# Shaping a minibinder against a nuclear transport factor 2 family protein

A phenylalanine in a helix near the target's C-terminus is the landmark of this site, which also takes in aliphatic side chains, several charged residues and a proline-rich tail. The target is a nuclear transport factor 2 family protein from Actinomycetota, and the binder is a helical miniprotein of 67 residues.

Target sequence: MPEPHPFRRAAESKDLELLRETLREDVVLHSPILFRGFEDRDVVAAVLTHVIAVFEDFRYLDEVVDGSTVVLRFKAMVGDRELEGIDLLELDADGKVAELTVFMRPLSAVNRFNERMIERFQASPPTAASPL

Starting binder: SLKAMVRLPFEFFYMLAGKDKLAEELKSPEGQKKIDYFVDLFKKNKGNPKKVQKLLMKEIYKEIKKN

Backbone model:
């Protein structure tokens, strides 16, 4: 019986150390909002830490695997708005995530998500011992 | 890491403002020195990290406005 991809397991369990370990050192994250991607495992893990904090009732509904490509469909709440999205993972030969592209809908929920991310980046100090 | 958490708001807000060249310049030696400066400030001000966060955001918005 196949196990869910480690990225899925880490995200569902909010295990940030495991999540970071699933990423290739030079991973790129393409967000649903910004044209330019975030680069570097530590930066991408930091983005995902904030994403996990913003999403409420997050759950993956589907996992589709085709070779080195993994597609994970999810739903979550941001305040009173439900969003639906896809995490598109491209894996390297070691099974690490080399590229992550996130698509989300509808626009109103994506806008609410972006507002919450902006608030967090403005107000949440980074620390070596920063809690989630 | 602390350095990644400090770098992230620079990259995010520069890119959000359409200042992708500013975001790229963070990789330069001068950009890295600026990030290291704030990393050191957070380390020195563990009792009041929100004060340093406000200074960080002030620097980000100043650079966006100037460029």
């Amino acid at each position: 019986m196949p196990e869910p991809h480690p990225f899925r397991r880490a995200a569902e369990s909010k295990d940030l150390e495991l999540l970071r370990e699933t990423l290739r050192e030079d991973v790129v994250l393409h967000s649903p909002i910004l044209f330019r991607g975030f680069e570097d495992r530590d930066v991408v893990a930091a983005v995902l830490t904030h994403v996990i904090a913003v999403f409420e009732d997050f759950r993956y509904l589907d996992e589709v695997v085709d070779g080195s490509t993994v597609v994970l469909r999810f739903k979550a709440m941001v305040g009173d708005r439900e969003l639906e999205g896809i995490d598109l993972l491209e894996l390297d030969a070691d099974g690490k995530v080399a590229e992550l592209t996130v698509f989300m809908r509808p626009l109103s929920a994506v806008n609410r998500f972006n507002e919450r991310m902006i608030e967090r980046f403005q107000a949440s100090p980074p620390t070596a011992a920063s809690p989630l | 890491s602390l350095k990644a958490m400090v770098r992230l708001p620079f990259e995010f807000f520069y890119m959000l403002a359409g200042k992708d060249k500013l975001a790229e310049e963070l990789k330069s030696p001068e950009g890295q020195k600026k990030i290291d400066y704030f990393v050191d400030l957070f380390k020195k001000n563990k009792g009041n990290p929100k004060k340093v966060q406000k200074l960080l955001m002030k620097e980000i918005y100043k650079e966006i406005k100037k460029n």

That phenylalanine is the target's Phe121. All structures and outcomes here are computed, with no experiment to confirm them. Every replacement is made in the binder, on the running best, and is carried forward only where stated.

## Step 1: p.Val6Tyr and p.Glu11Leu

Against the starting design, the p.Val6Tyr and p.Glu11Leu variant loses heavily on predicted affinity. In the binder's first helix, Val6 rests on target Pro126, while Glu11 only grazes target Phe38 and Val43. The variant has no reliable placement on the target. Tyrosine may be too bulky beside the proline, but the loss could come from either replacement.

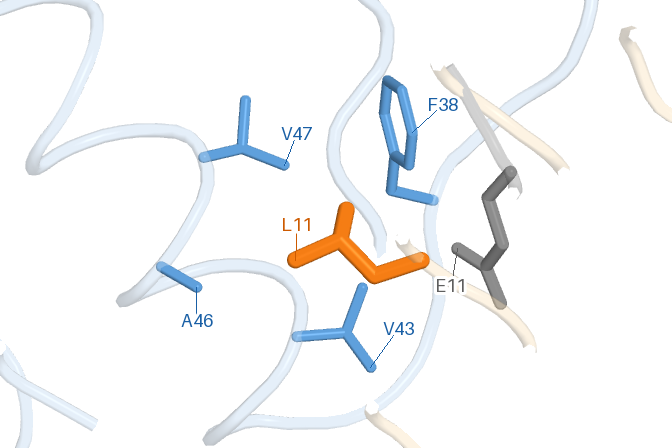
Close-up of p.Glu11Leu with target Phe38, Val43 and Val47, showing the old side chain in gray, the new one in orange and target residues in blue. The close-ups each come from a single predicted structure, whose polar contacts are dashed; the text counts only contacts that most of the models share.

## Step 2: p.Phe42Val

Against the running best, p.Phe42Val likely ties on computed binding. Phe42, in the binder's third helix, covers target Pro125 and Pro126, whereas valine reaches only Pro126. The ring's extra reach appears dispensable.

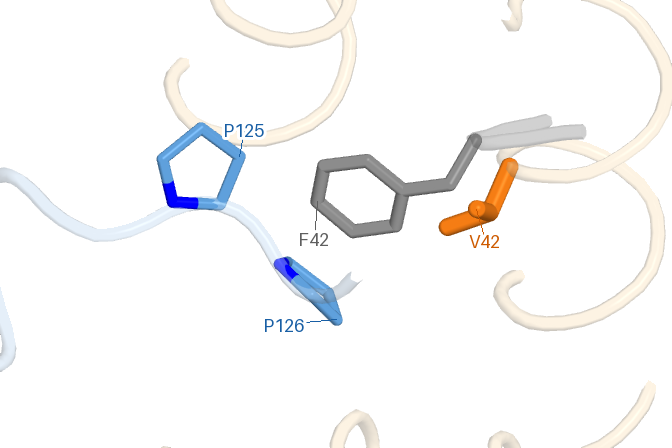
The p.Phe42Val replacement with target Pro125 and Pro126.

## Step 3: p.Ser1Ala

Following p.Ser1Ala, predicted binding is essentially unaltered. The binder's N-terminal serine just brushes target Asp42. Alanine instead lies against target Leu132 and forms a backbone-to-backbone hydrogen bond with it. Both residues are chain ends, so their pairing may be too mobile to add much.

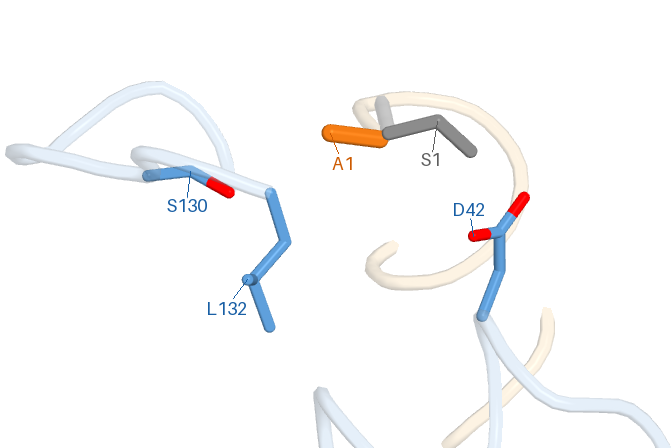
The p.Ser1Ala replacement with target Asp42, Ser130 and Leu132.

## Step 4: p.Phe13Tyr

The p.Phe13Tyr variant of the binder is predicted to lose affinity. Phe13, on the binder's first helix, nestles against target Ile118, Phe121 and Gln122, and with tyrosine the docking becomes uncertain. The only addition is a hydroxyl, which may lack room or a hydrogen-bonding partner in this largely nonpolar spot.

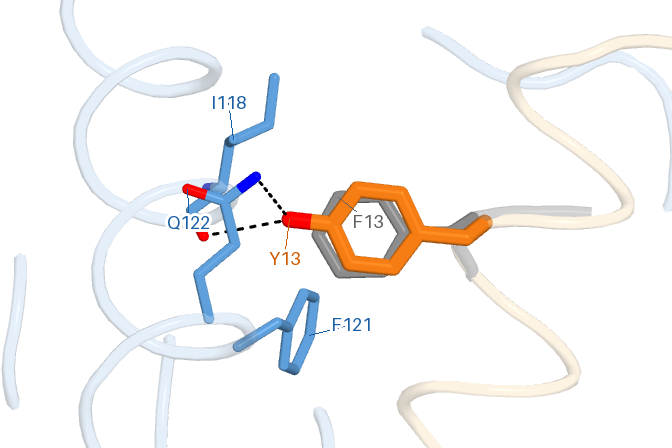
The p.Phe13Tyr replacement with target Ile118, Phe121 and Gln122.

## Step 5: p.Arg7Glu and p.Phe42Tyr

Together, p.Arg7Glu and p.Phe42Tyr are strongly unfavorable for modelled binding. Beforehand, binder Arg7 skims target Val43 and binder Phe42 lies on the tail prolines; afterward, no dependable complex emerges. The new glutamate could be repelled by target Asp40 and Asp42, or the hydroxyl could crowd the prolines, and this step cannot separate the two.

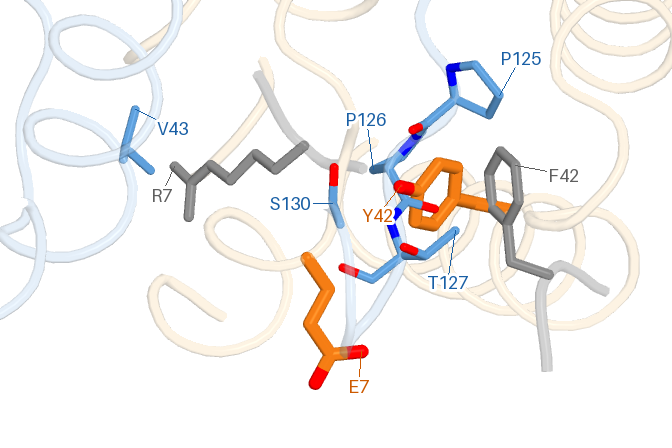
The p.Arg7Glu and p.Phe42Tyr variant laid onto the earlier design's pose, with target Val43, Pro125 and Pro126.

## Step 6: p.Tyr61Lys

The predicted grip of the p.Tyr61Lys variant neither tightens nor loosens appreciably. Tyr61, in the binder's fourth helix, hydrogen bonds to target Gln122, while lysine finds no lasting partner. That bond seems to contribute little, perhaps because water readily substitutes for it.

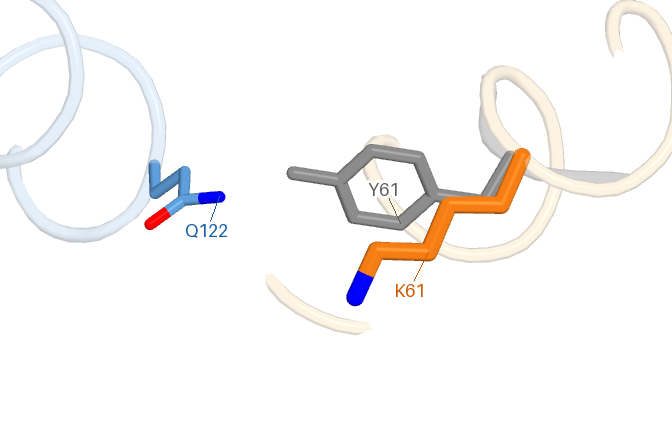
The p.Tyr61Lys replacement with target Gln122.

## Step 7: p.Met15Asn

Against the running best, the p.Met15Asn variant wins on predicted affinity and is carried forward. Met15, on the binder's first helix, touches Leu34, Arg36 and Phe38 in a target loop, and asparagine keeps Leu34 and Arg36. Binder Phe12 also loses target Phe38, and binder Lys27 loses its salt bridge to target Glu39. A short polar side chain may suit the arginine's neighborhood, but the contacts do not explain the gain.

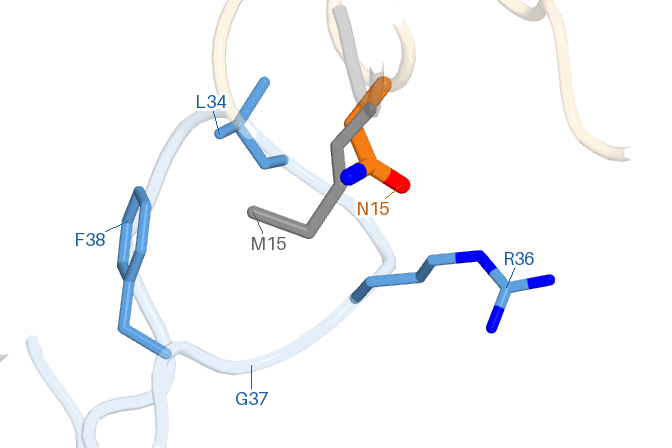
The p.Met15Asn replacement with target Leu34, Arg36 and Phe38.

## Step 8: p.Phe13Leu and p.Gln53Arg

Against the running best, the combination of p.Phe13Leu and p.Gln53Arg is expected to lose on binding by a wide margin. It removes the binder's ring from beside target Ile118 and Phe121. It also removes Gln53, in the binder's fourth helix, which hydrogen bonds to the target backbone at Phe121 and touches Ser124 and Pro125. The variant cannot be placed with confidence, and either change could be responsible.

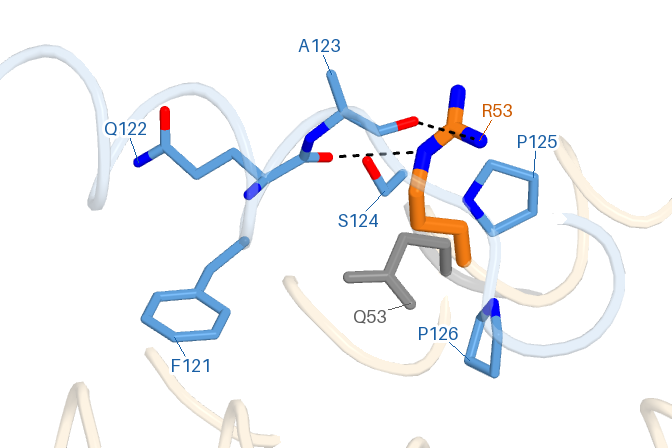
The p.Gln53Arg replacement with target Phe121 through Pro126.

## Step 9: p.Leu8Phe and p.Tyr61Glu

Following p.Leu8Phe and p.Tyr61Glu, predicted binding is greatly enhanced, and both join the running best. Leu8, on the binder's first helix, sits among target Phe38, Ala46, Val47 and Phe121; phenylalanine trades Ala46 for Val43 and keeps the rest. Binder Glu61 gives up the hydrogen bond to target Gln122. Elsewhere, binder Phe12 regains target Phe38, and target Asp40 gains contact with binder Ala4 while losing a salt bridge to binder Arg7.

A larger ring plausibly fills the space between the target's phenylalanines better. The tie in step 6 also points toward position 8, though neither replacement is tested alone.

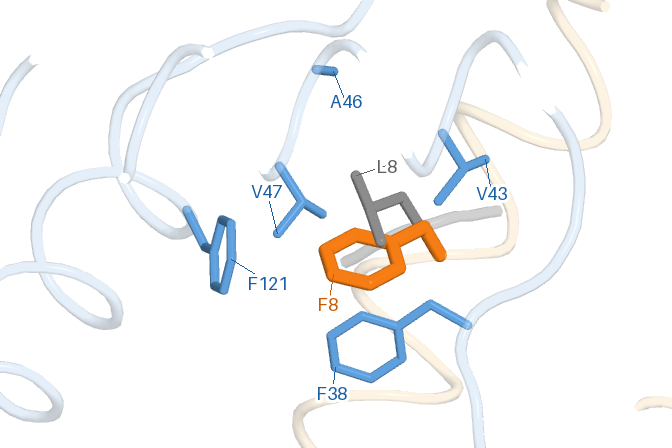
The p.Leu8Phe replacement with target Phe38, Val43, Val47 and Phe121.

## Step 10: p.Phe12Leu and p.Gln53Lys

The p.Phe12Leu and p.Gln53Lys variant loses a great deal of computed affinity. Binder Phe12 spans target Leu34, Phe38, Ile118 and Phe121, but leucine retains only Phe121. Binder Gln53 hydrogen bonds to the target backbone at Phe121 and Gln122, whereas lysine merely touches target Thr127. The whole binder shifts, suggesting that one or both original residues hold it in register.

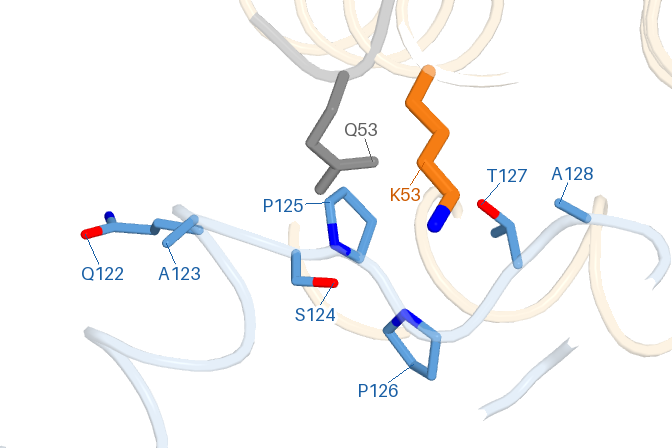
The p.Gln53Lys replacement with target Gln122 through Ala128.

## Step 11: p.Met5Trp and p.Phe8Leu

Pairing p.Met5Trp with p.Phe8Leu is unfavorable for predicted binding. Binder Met5 fits among target Asp42, Val43, Ala46 and Pro126. Tryptophan keeps Pro126, turns toward target Thr49 and His50, and hydrogen bonds to the backbone of target Ser124. Binder Leu8 resumes its earlier contacts. The loss fits a preference for phenylalanine at position 8, although tryptophan may carry its own cost.

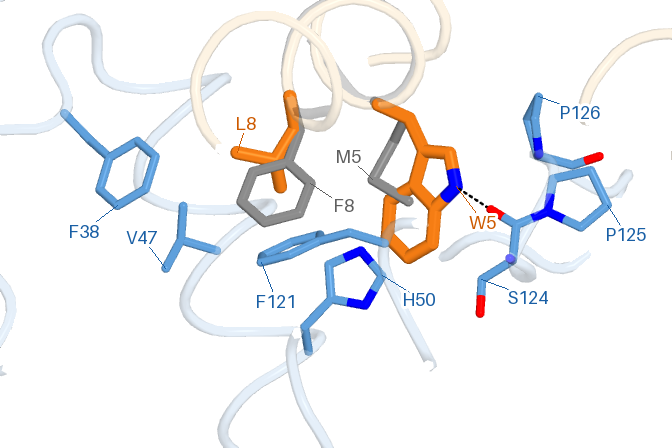
The p.Met5Trp and p.Phe8Leu replacements, with the old binder laid onto the new pose, beside target Phe38, His50, Phe121 and Ser124.

## Step 12: p.Ala4His and p.Asn15Ile

The modelled grip of the p.Ala4His and p.Asn15Ile variant loosens sharply. In the running best, binder Ala4 abuts target Asp40 and binder Asn15 touches target Leu34; the variant yields no trustworthy arrangement. Histidine may not fit alanine's space, or branched isoleucine may sit poorly against the loop.

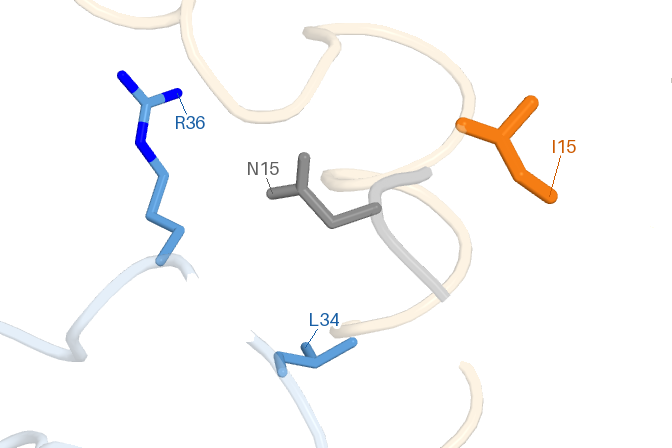
The p.Asn15Ile replacement, with the variant laid onto the earlier design's pose, beside target Leu34 and Arg36.

## Step 13: p.Met5Glu

Against the running best, the p.Met5Glu variant loses badly on predicted affinity. Methionine links target Asp42, Val43 and Ala46 to Pro126 in the tail, and with glutamate the binder's position becomes unreliable. A carboxylate here would probably be partly buried and repelled by target Asp42.

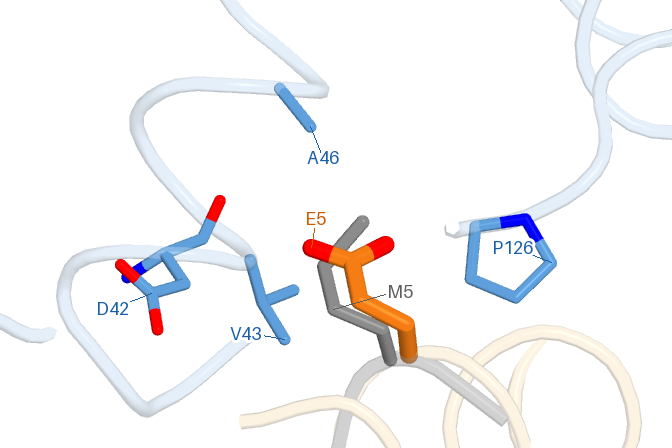
The p.Met5Glu variant laid onto the earlier design's pose, with target Asp42, Val43, Ala46 and Pro126.

## Step 14: p.Met5Leu

Against the running best, p.Met5Leu is expected to lose heavily on binding. Leucine keeps target Asp42, Val43 and Pro126 but misses Ala46. Contacts around the tail prolines rearrange, and binder Phe13 loses target Ile118. Hydrophobicity alone seems insufficient: since tryptophan, glutamate and leucine all appear in losing variants, methionine's slender, flexible shape may be what matters.

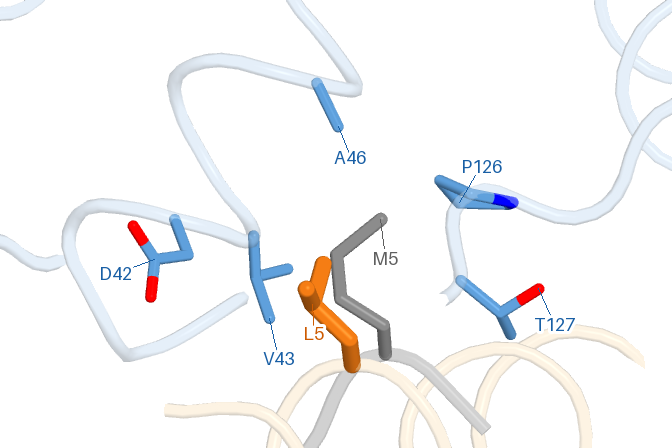
The p.Met5Leu replacement with target Asp42, Val43, Ala46 and Pro126.

## Step 15: p.Gln53Leu

Following p.Gln53Leu, predicted binding is reduced. Leucine still meets target Ser124 and Pro125 and adds Ala123, but it cannot hydrogen bond to the target backbone at Phe121 and Gln122. Binder Met57 also loses target Gln122. Glutamine probably caps the end of the target helix, an idea consistent with the losses in steps 8 and 10.

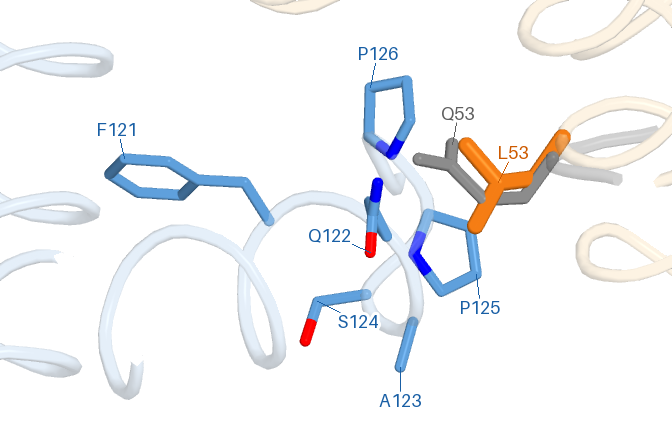
The p.Gln53Leu replacement with target Phe121 through Pro126.

## Step 16: p.Pro9Arg and p.Phe12Tyr

The p.Pro9Arg and p.Phe12Tyr variant gains predicted affinity and becomes the running best. Binder Pro9 has no persistent target contact, whereas arginine lies along target Phe121 and Pro126 and hydrogen bonds to the backbone of target Ser124. Binder Tyr12 keeps target Leu34, Phe38 and Phe121. Binder positions 12 and 13 both lose target Ile118, and binder Met5 loses target Asp42.

Arginine's new contacts and the removal of a proline from a helix are plausible reasons, but the credit belongs to the pair.

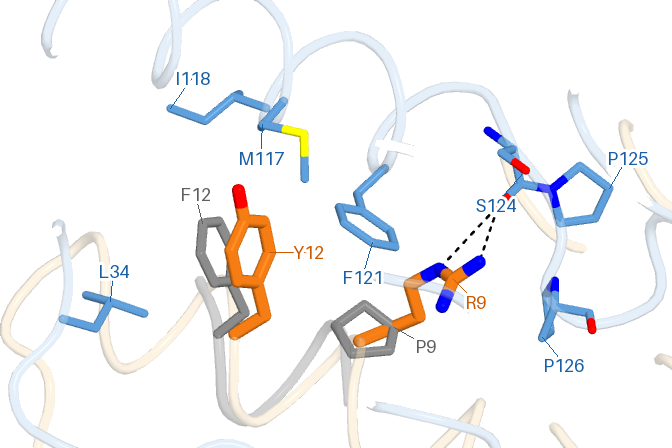
The p.Pro9Arg and p.Phe12Tyr replacements with target Leu34, Ile118, Phe121, Ser124 and Pro126.

## Step 17: p.Lys50Ile

The p.Lys50Ile replacement is roughly neutral for computed binding. Both side chains lean on target Pro125 from the binder's fourth helix, so lysine's aliphatic stem may already supply what this contact needs.

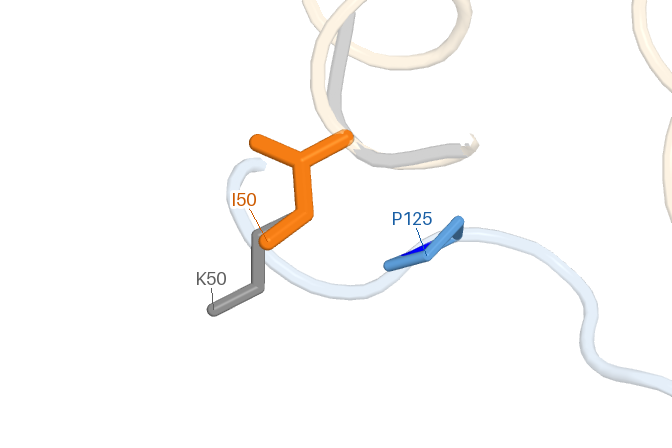
The p.Lys50Ile replacement with target Pro125.

## The overall best and what the target wants

The step 16 design is the overall best, with far better predicted binding than the start and a confidently modelled interface. It carries p.Leu8Phe, p.Pro9Arg, p.Phe12Tyr, p.Met15Asn and p.Tyr61Glu.

Final binder: SLKAMVRFRFEYFYNLAGKDKLAEELKSPEGQKKIDYFVDLFKKNKGNPKKVQKLLMKEIEKEIKKN

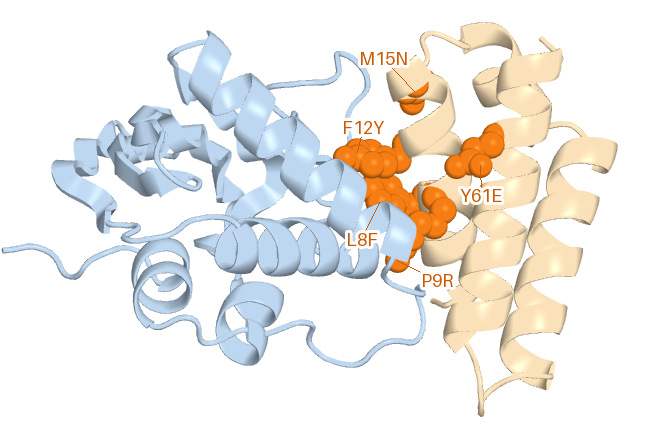
The final complex, with the target in pale blue, the binder in pale orange and side chains that differ from the start as orange spheres.

The predictions favor a binder helix that gathers aromatic rings around target Phe121, with phenylalanine at binder positions 8 and 13 and tyrosine or phenylalanine at 12. They also favor methionine at binder position 5, asparagine at 15, and hydrogen-bond donors that reach the target backbone, namely glutamine at 53 and arginine at 9. Support for positions 8, 9 and 12 comes only from paired replacements.

Binder positions 1, 42, 50 and 61 each tolerate the single replacement tried. The predictions argue against glutamate or leucine at 5, tyrosine at 13 and leucine at 53. With less certainty, they also discourage shrinking the rings at 12 and 13 or putting a positive charge at 53.